# A helical minibinder against the antitoxin SocA

The starting design is a 67-residue, four-helix minibinder that lays its last helix across SocA, an antitoxin from Caulobacter vibrioides.

Target sequence: MPPLTQDPQSVDARAVANLLLDKAAALDIPISNLALQKLLYFAHGRFLVDKGRPLVNGFFEAWKFGPVHPVVYRCFSANGPKYIINRAIKKDILSGLHIIVSPPRDQDIHEGIERVLLTMGRMSASQLVAVSHASGGPWDVIANGPGTNLGLGLRICDKVIKDRFRFQKVSVSVPPGLGDTLEEAPPS

Starting binder sequence: MSEKEKILELFKKNQKPTPEEFEKFIDALIKKRGEGDPSFKKGLKANSEKLKKADLKTQKEFVDWYL

Predicted structure:
Amino acid sequence: MPPLTQDPQSVDARAVANLLLDKAAALDIPISNLALQKLLYFAHGRFLVDKGRPLVNGFFEAWKFGPVHPVVYRCFSANGPKYIINRAIKKDILSGLHIIVSPPRDQDIHEGIERVLLTMGRMSASQLVAVSHASGGPWDVIANGPGTNLGLGLRICDKVIKDRFRFQKVSVSVPPGLGDTLEEAPPS
Amino acid sequence: MSEKEKILELFKKNQKPTPEEFEKFIDALIKKRGEGDPSFKKGLKANSEKLKKADLKTQKEFVDWYL
């Protein structure tokens, strides 16, 4: 049986995003769409390393301000740079109503999301971007691999994320960028 | 011995630092980084009680971000 490129059906990225937002709210951590994308990416990479399987389905792409999950991005893009107060929704075929995408029940996912929030959730937007841009890391090799910024818009596959996650570090010896609210810049 | 080295020695022995020992590490990080990033300092201080009380796996993951 050929290996799957993603874990089917039980790992909806919108569901995990809603879980992250719920847990962040419980911890009183305000989350913008940009911060959501970085934290989701960090949790996904940690999960690949620690559990050997993807946290979310779909793909991360290399955008100007670091890795982004385009499906999740679109769910929250109306917020612009503002903190997210809504949740991802879907249209329920049976009722015709829009309903909130239910968070996953998987305890490993819950624990992973809790840890990324406790360890990284209060970092500034600029700092989260800086960590995601780390030299030799997944974003860097995809976005800059063919040359400076020529890889923006390309997918950052799970193998690259797993193999290079060790480079995702907070540098204490280099001043982080000063944090203002940043907004994602979708490629072209 | 730096606060980072003290924490790493405990982790090498698979020992959980006391809340006081972990707090000293957090304070050293804030001092080193907070001068250039006030929102980083504010965020870590706001969540420090949870980090120093967190389980060993969470504390190791936090420190790993700074290795």
């Amino acid at each position: 049986m050929p290996p799957l490129t993603q874990d089917p059906q039980s790992v909806d990225a919108r569901a995990v995003a809603n879980l992250l937002l719920d847990k962040a709210a419980a911890l009183d951590i305000p989350i913008s769409n940009l911060a959501l994308q970085k934290l989701l990416y960090f949790a996904h990479g940690r999960f690949l390393v620690d559990k050997g399987r993807p946290l979310v389905n779909g793909f991360f792409e290399a955008w100007k301000f670091g890795p982004v999950h385009p499906v999740v991005y679109r769910c929250f893009s109306a917020n612009g740079p503002k903190y997210i107060i809504n949740r991802a929704i879907k249209k329920d075929i049976l009722s015709g109503l829009h309903i909130i995408v239910s968070p996953p029940r998987d305890q490993d996912i819950h624990e992973g999301i809790e840890r990324v929030l406790l360890t990284m959730g209060r970092m500034s937007a600029s700092q989260l971007v800086a960590v995601s841009h780390a030299s030799g890391g997944p974003w860097d090799v995809i976005a800059n691999g063919p040359g400076t910024n020529l890889g923006l818009g390309l997918r950052i596959c799970d193998k690259v994320i797993k193999d290079r996650f060790r480079f995702q570090k907070v540098s204490v010896s280099v001043p982080p960028g000063l944090g203002d609210t940043l907004e994602e810049a979708p490629p072209s | 011995m730096s606060e980072k080295e003290k924490i790493l020695e405990l982790f090498k022995k698979n020992q959980k630092p006391t809340p006081e020992e972990f707090e000293k590490f957090i304070d050293a990080l804030i001092k080193k980084r907070g001068e250039g990033d006030p929102s980083f300092k504010k965020g870590l201080k706001a969540n420090s009680e949870k980090l120093k009380k967190a389980d060993l796996k969470t504390q190791k993951e936090f420190v790993d971000w700074y290795l």

The structures and binding outcomes described here are all predictions, and none has been measured experimentally.

On the binder's fourth helix, Glu61 forms a salt bridge with target Arg115, and Asp64 pairs with target Arg46 and Lys169. Binder Trp65 nestles among target residues including Phe42, Met120 and Val131, hydrogen bonds to Thr119, and makes a main-chain hydrogen bond with Val170. The binder's third helix leans on target Leu118 and Arg122, while Arg33, on its second helix, reaches the target loop at Ser171 and Val172.

Each step tries one or more substitutions on the current lead, the best design so far, and is judged against it.

## The fourth helix and the pocket at Met120

The first step is Glu61Asp + Tyr66Phe + Leu67Val, and the modelled interface deteriorates sharply. In the lead, Glu61 lies against target Arg46, Arg115 and Thr119, Tyr66 rests on target Val170, and Leu67 only grazes target Lys169. The substitutions shorten an acid, remove a hydroxyl and trim an aliphatic side chain. Conservative as they look, together they leave the binder without a reliable placement, so there are no new contacts to explain the loss.

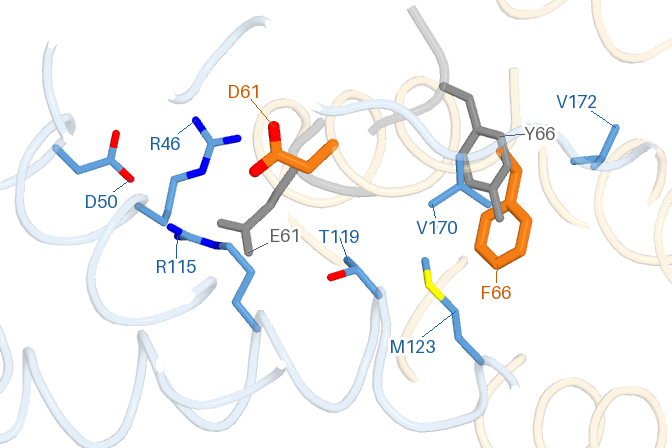
Glu61Asp and Tyr66Phe near target Arg46, Arg115 and Val170, with old side chains in gray, new ones in orange and target residues in blue. Dashes in these pictures mark polar contacts in a single prediction; the discussion ignores those that don't recur across predictions.

Ser39Thr + Trp65Met + Tyr66Trp is expected to be a weaker binder. Met65 keeps the main-chain bond to target Val170 and touches Met120, Met123 and Phe167, but gives up the indole's hydrogen bond to Thr119 and its reach to Phe42 and Val131. Trp66 spreads over target Met123, Val170 and Val172, while position 39 loses its faint contact. Elsewhere, binder Lys57 gains a salt bridge to target Asp50, and binder Asn47 leaves target Arg122. The new contacts may not repay the lost ones in this setting, though no single substitution can be blamed.

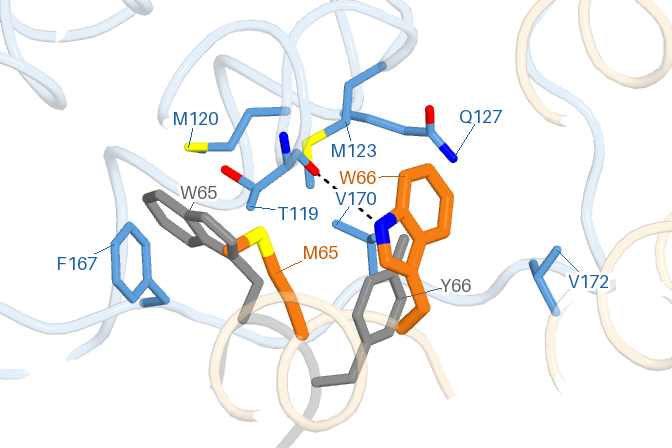
Trp65Met and Tyr66Trp with target Thr119, Met120, Met123, Val170 and Val172.

With Asp37Asn + Gly43Tyr + Trp65Phe, computed binding goes down steeply. Binder Asp37 and Gly43 had been marginal, the former near target Gln127 and Pro176, the latter near Arg122. Phenylalanine keeps position 65 aromatic but cannot donate a side-chain hydrogen bond to target Thr119, and tyrosine adds bulk where there was none. Either could matter, but the complex is too uncertain to tell.

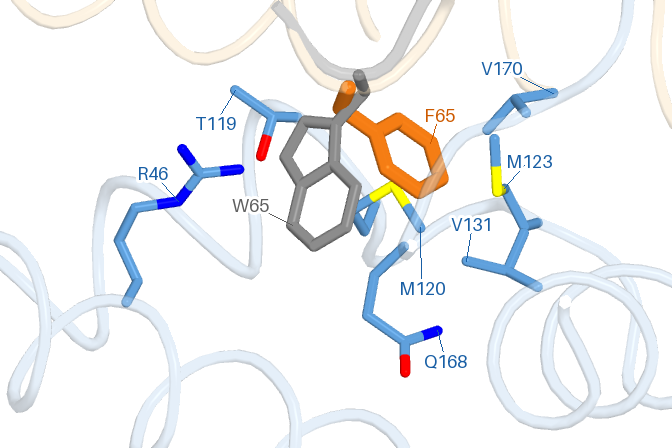
Trp65Phe, laid onto the earlier design's pose, among target Arg46, Thr119, Met120 and Val131.

Arg33Tyr + Asn47Arg + Trp65Leu also brings a large predicted loss. It replaces the arginine that bonds to the backbone of target Ser171, puts a positive charge where Asn47 lay against target Arg122, and shrinks the pocket residue. With three separate contact sites altered, no dependable binding arrangement emerges. The starting design remains the lead.

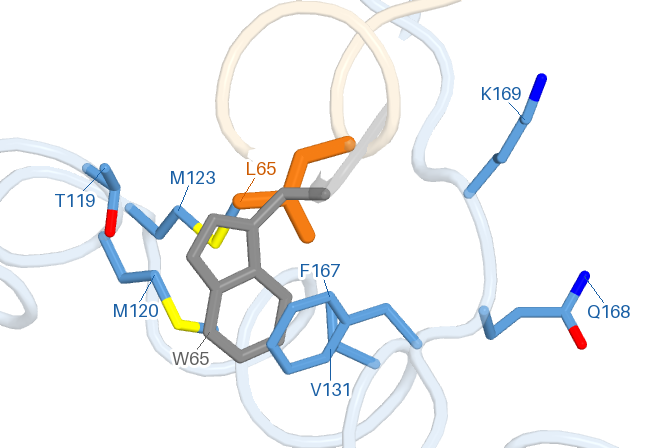
Trp65Leu beside target Thr119, Met120, Met123 and Val131.

## The edges of the interface and the Leu118 patch

Asp37Asn alone leaves predicted binding essentially unchanged. This binder loop residue brushes target Gln127 and Pro176 as an aspartate, and Gln127 and Val172 as an asparagine, while binder Glu61 slips off target Thr119. The charge at 37 seems to matter little, which suggests it was not the main trouble in the third step. The substitution is not kept.

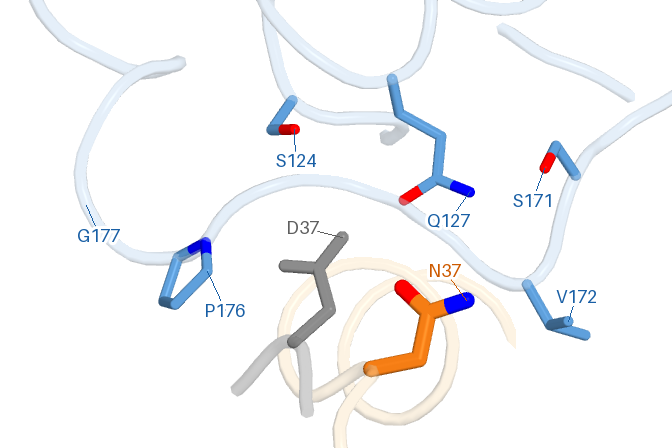
Asp37Asn near target Gln127, Val172 and Pro176.

After Lys32Ile + Thr58Tyr, predicted binding is much weaker. Binder Lys32 had no consistent contact with the target, whereas Thr58 sat against target Arg115 and Leu118. A tyrosine ring may be too large for a place so close to the target's helix. That remains an inference, since the variant has no trustworthy placement and position 32 changes too.

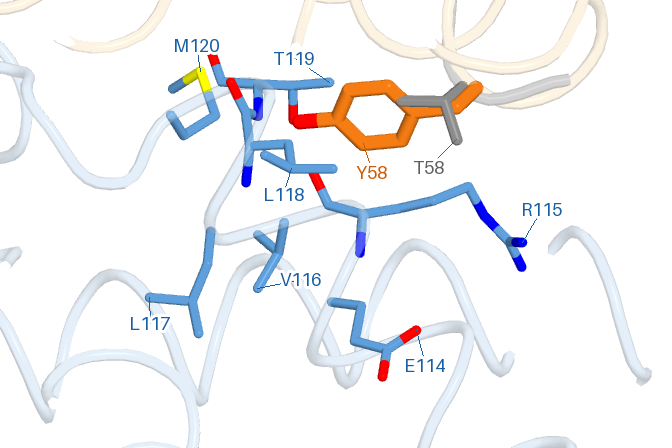
Thr58Tyr, laid onto the earlier design's pose, facing target Arg115, Leu118 and Thr119.

Next comes Leu67Val by itself, and the modelled interface improves. The binder's terminal residue only skims target Lys169, both before and after, so the contacts do not explain the gain. Still, a substitution that belonged to the first step's heavy loss is helpful alone. This variant becomes the current lead.

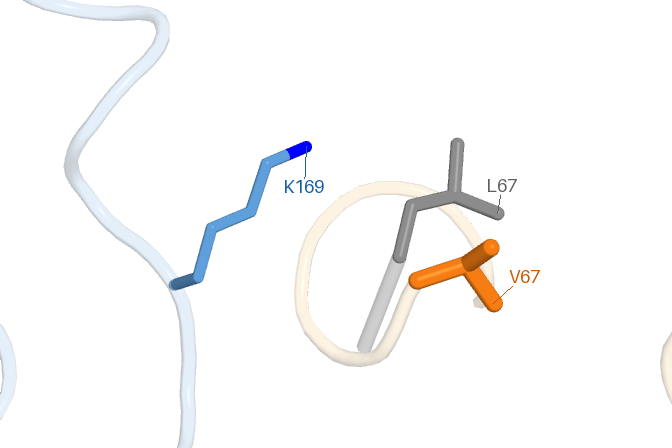
Leu67Val next to target Lys169.

Lys50His + Leu51Phe + Tyr66Asn sends computed binding far down. In the lead, binder Lys50 lies on target Leu27 and Leu118, Leu51 also meets Leu118, and Tyr66 covers target Met123 and Val170. Two flexible side chains become rigid rings, and a broad aromatic becomes a small polar amide. Poorer cover of these hydrophobic surfaces is a plausible cause, but the binder's position is too uncertain to check.

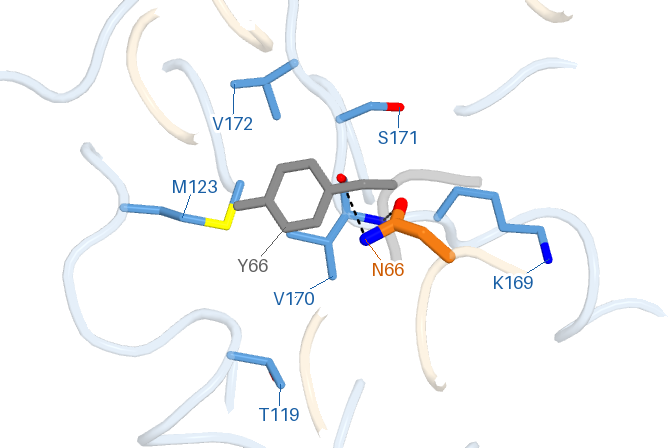
Tyr66Asn with target Met123, Val170 and Val172.

## The Val170 loop and the surface around Arg122

Arg33Phe + Phe40Met yields a predicted gain. Phe33 gives up the arginine's hydrogen bond to the backbone of target Ser171, but lies along Val170, Ser171 and Val172. A nonpolar ring suits a stretch flanked by valines, and may be worth more than an exposed hydrogen bond. Meanwhile, position 40 trades target Met123 for Gln127, and binder Trp65 loses touch with target Arg46. The credit belongs to the pair, and both pass into the lead.

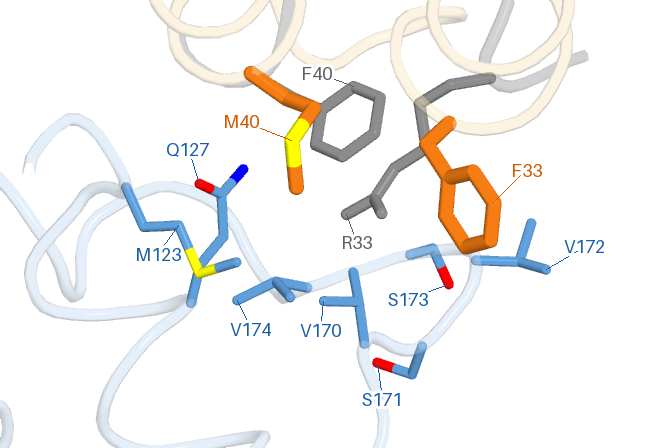
Arg33Phe and Phe40Met with target Met123, Gln127 and the loop from Val170 to Val174.

Met40Leu + Lys50Leu makes no appreciable difference to computed binding. Leu40 only brushes target Met123, Gln127 and Val170, where methionine had rested firmly on Gln127. Leu50 keeps target Leu118 but loses Leu27. Elsewhere, binder Thr58 picks up target Leu118 and Trp65 regains target Arg46. These small shifts may cancel, and the lead stays as it is.

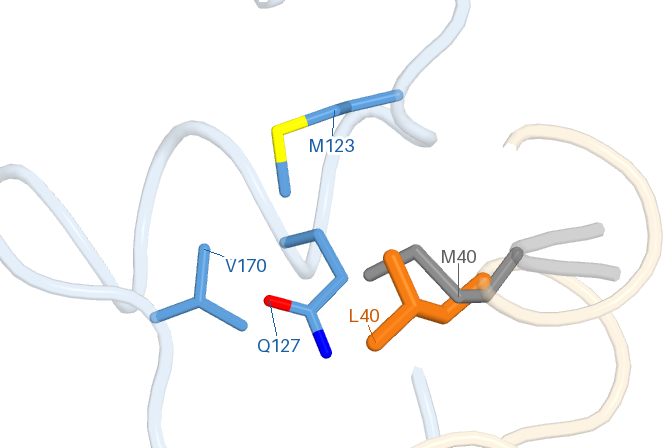
Met40Leu near target Met123, Gln127 and Val170.

Asp37Asn + Gly43Phe + Tyr66Phe is expected to be a stronger binder. Where Gly43 scarcely reached target Arg122, Phe43 lies against both Arg122 and Met123, whose long side chains offer a good seat for a ring. Position 37 exchanges a hydrogen bond with target Gln127 for contact with Val174, and Phe66 stays on target Val170 without the hydroxyl.

There are costs nearby: binder Lys50 and Leu51 leave target Leu118, Lys50 approaches the like-charged Arg122, and binder Asn47 loses a hydrogen bond to that arginine. Phe43 is a tempting explanation for the gain, but it is not tested alone, and tyrosine here was part of a large loss in another combination. All three substitutions are carried forward.

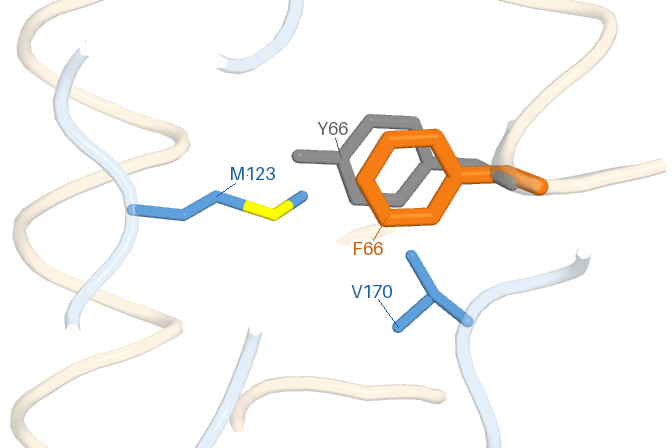
Tyr66Phe beside target Met123 and Val170.

With Leu8Met + Gly36Lys + Asn47Arg, the modelled interface holds about level. Binder position 8 stays away from the target, and position 36 remains in glancing contact with target Val174. Arg47 turns a faint contact into a hydrogen bond with the backbone of target Leu118, but brings its charge close to target Arg122, while binder Lys50 moves away from that residue. Attraction and repulsion may roughly balance. None of these changes is adopted here.

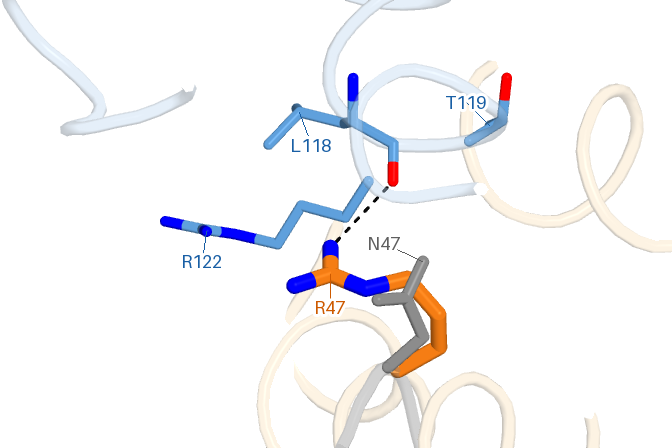
Asn47Arg with target Leu118, Thr119 and Arg122.

## The charged patch at Arg46 and its hydrophobic neighbours

For Asn47Arg + Glu61Asp + Trp65Leu, computed binding goes up. Arg47 again bonds to the backbone of target Leu118, with Arg122 close by. The shorter Asp61 loses some packing but preserves the salt bridges that the lead's glutamate makes with target Arg46 and Arg115, and remains near Asp50. Binder Lys57 gains a salt bridge to that target aspartate, although it also nears target Arg46, and binder Met40 adds contact with target Val170.

Leu65 retains only target Met120 and the main-chain bond to Val170, so the improvement comes despite a much smaller footprint in the pocket, and the contacts account for it only in part. Each of these substitutions has already appeared in a large predicted loss. Their effects seem to depend on the surroundings, and the phenylalanines now at binder positions 33 and 43 may make the tryptophan less necessary. This becomes the current lead.

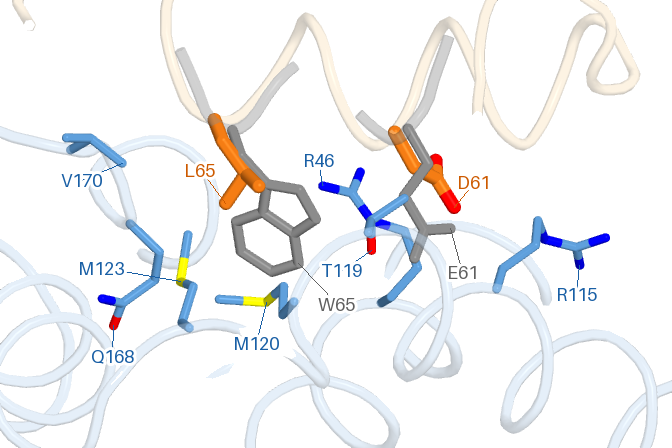
Trp65Leu and Glu61Asp among target Arg46, Arg115, Met120 and Val170.

Arg47Lys + Asp61Glu + Phe66Leu produces a severe predicted loss. Lysine keeps the charge at 47 but lacks the guanidinium group available to bond with the backbone of target Leu118. Glutamate lengthens the acid facing target Arg46 and Arg115, and leucine removes the ring from target Val170. Glutamate served in earlier leads, so it is not unsuitable in itself, and without a well-defined complex the cause stays open.

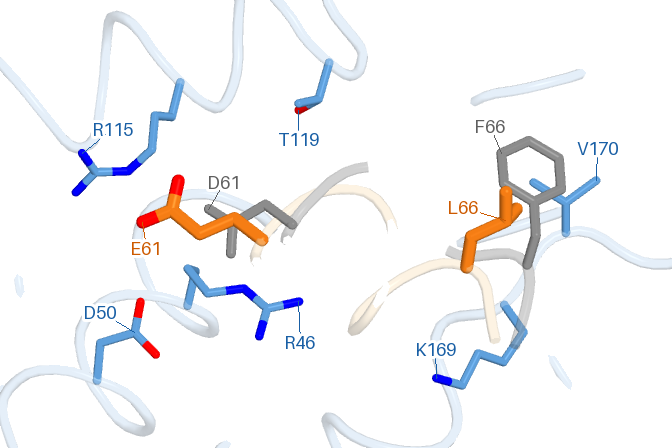
Phe66Leu and Asp61Glu, laid onto the earlier design's pose, with target Arg46, Arg115 and Val170.

With Phe33Trp + Asp64Asn + Leu65Lys, the modelled interface deteriorates badly. Asn64 cannot form the aspartate's salt bridges with target Arg46 and Lys169, Lys65 puts a charge where leucine met target Met120, and Trp33 enlarges the ring on the Val170 loop. Making the binder more positive opposite a basic patch is a likely problem, though no credible placement remains to confirm it.

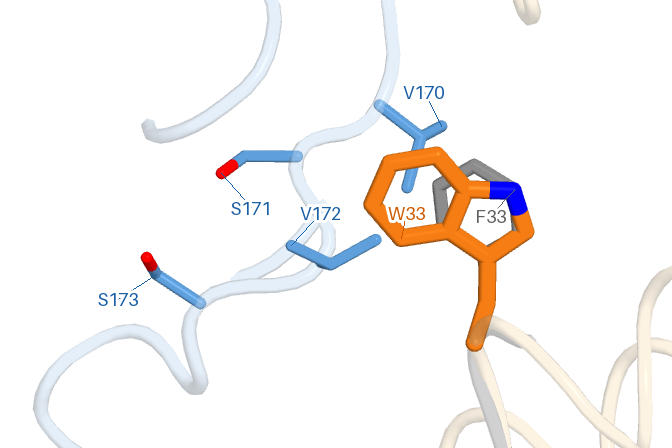
Phe33Trp, laid onto the earlier design's pose, along target Val170, Ser171 and Val172.

## The assembled interface

The best design overall is the lead from the thirteenth step, carrying Arg33Phe + Asp37Asn + Phe40Met + Gly43Phe + Asn47Arg + Glu61Asp + Trp65Leu + Tyr66Phe + Leu67Val. Its interface is modelled with confidence, and its predicted binding is far stronger than that of the starting design.

Final binder sequence: MSEKEKILELFKKNQKPTPEEFEKFIDALIKKFGEGNPSMKKFLKARSEKLKKADLKTQKDFVDLFV

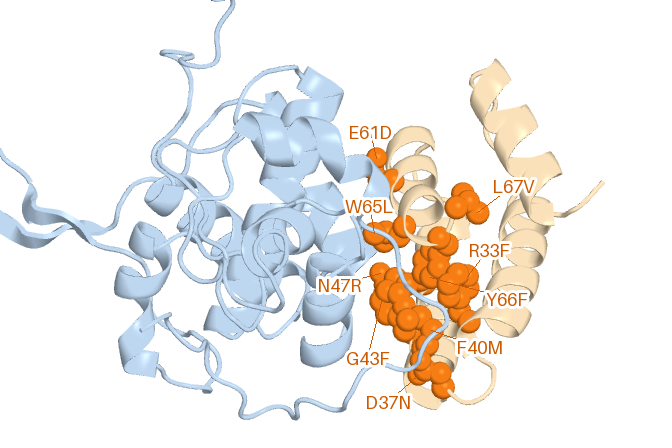
The whole final complex, with the target in pale blue, the binder in pale orange and side chains that differ from the start as orange spheres.

Against SocA, the predictions favor acids at binder positions 61 and 64, facing target Arg46, Arg115 and Lys169, with binder Lys57 answering target Asp50. They favor phenylalanines at 33 and 66 on the target's Val170 loop, and another at 43 on target Arg122 and Met123. Position 65 suits a hydrophobic side chain on target Met120, with its main chain bonded to Val170; tryptophan serves in the early leads and leucine in the final setting. Binder Met40, Arg47, Thr58 and Phe62 complete the contact with the target's helices, and valine is preferred to leucine at 67.

The changes to be wary of are a bulky ring at 58, a neutral residue at 64, a charge at 65 and a nonaromatic residue at 66. Each appears only in combinations with large predicted losses, so none is proven harmful alone. Several substitutions in the best design also appeared in such combinations, and so the predictions favor judging each side chain together with its neighbours.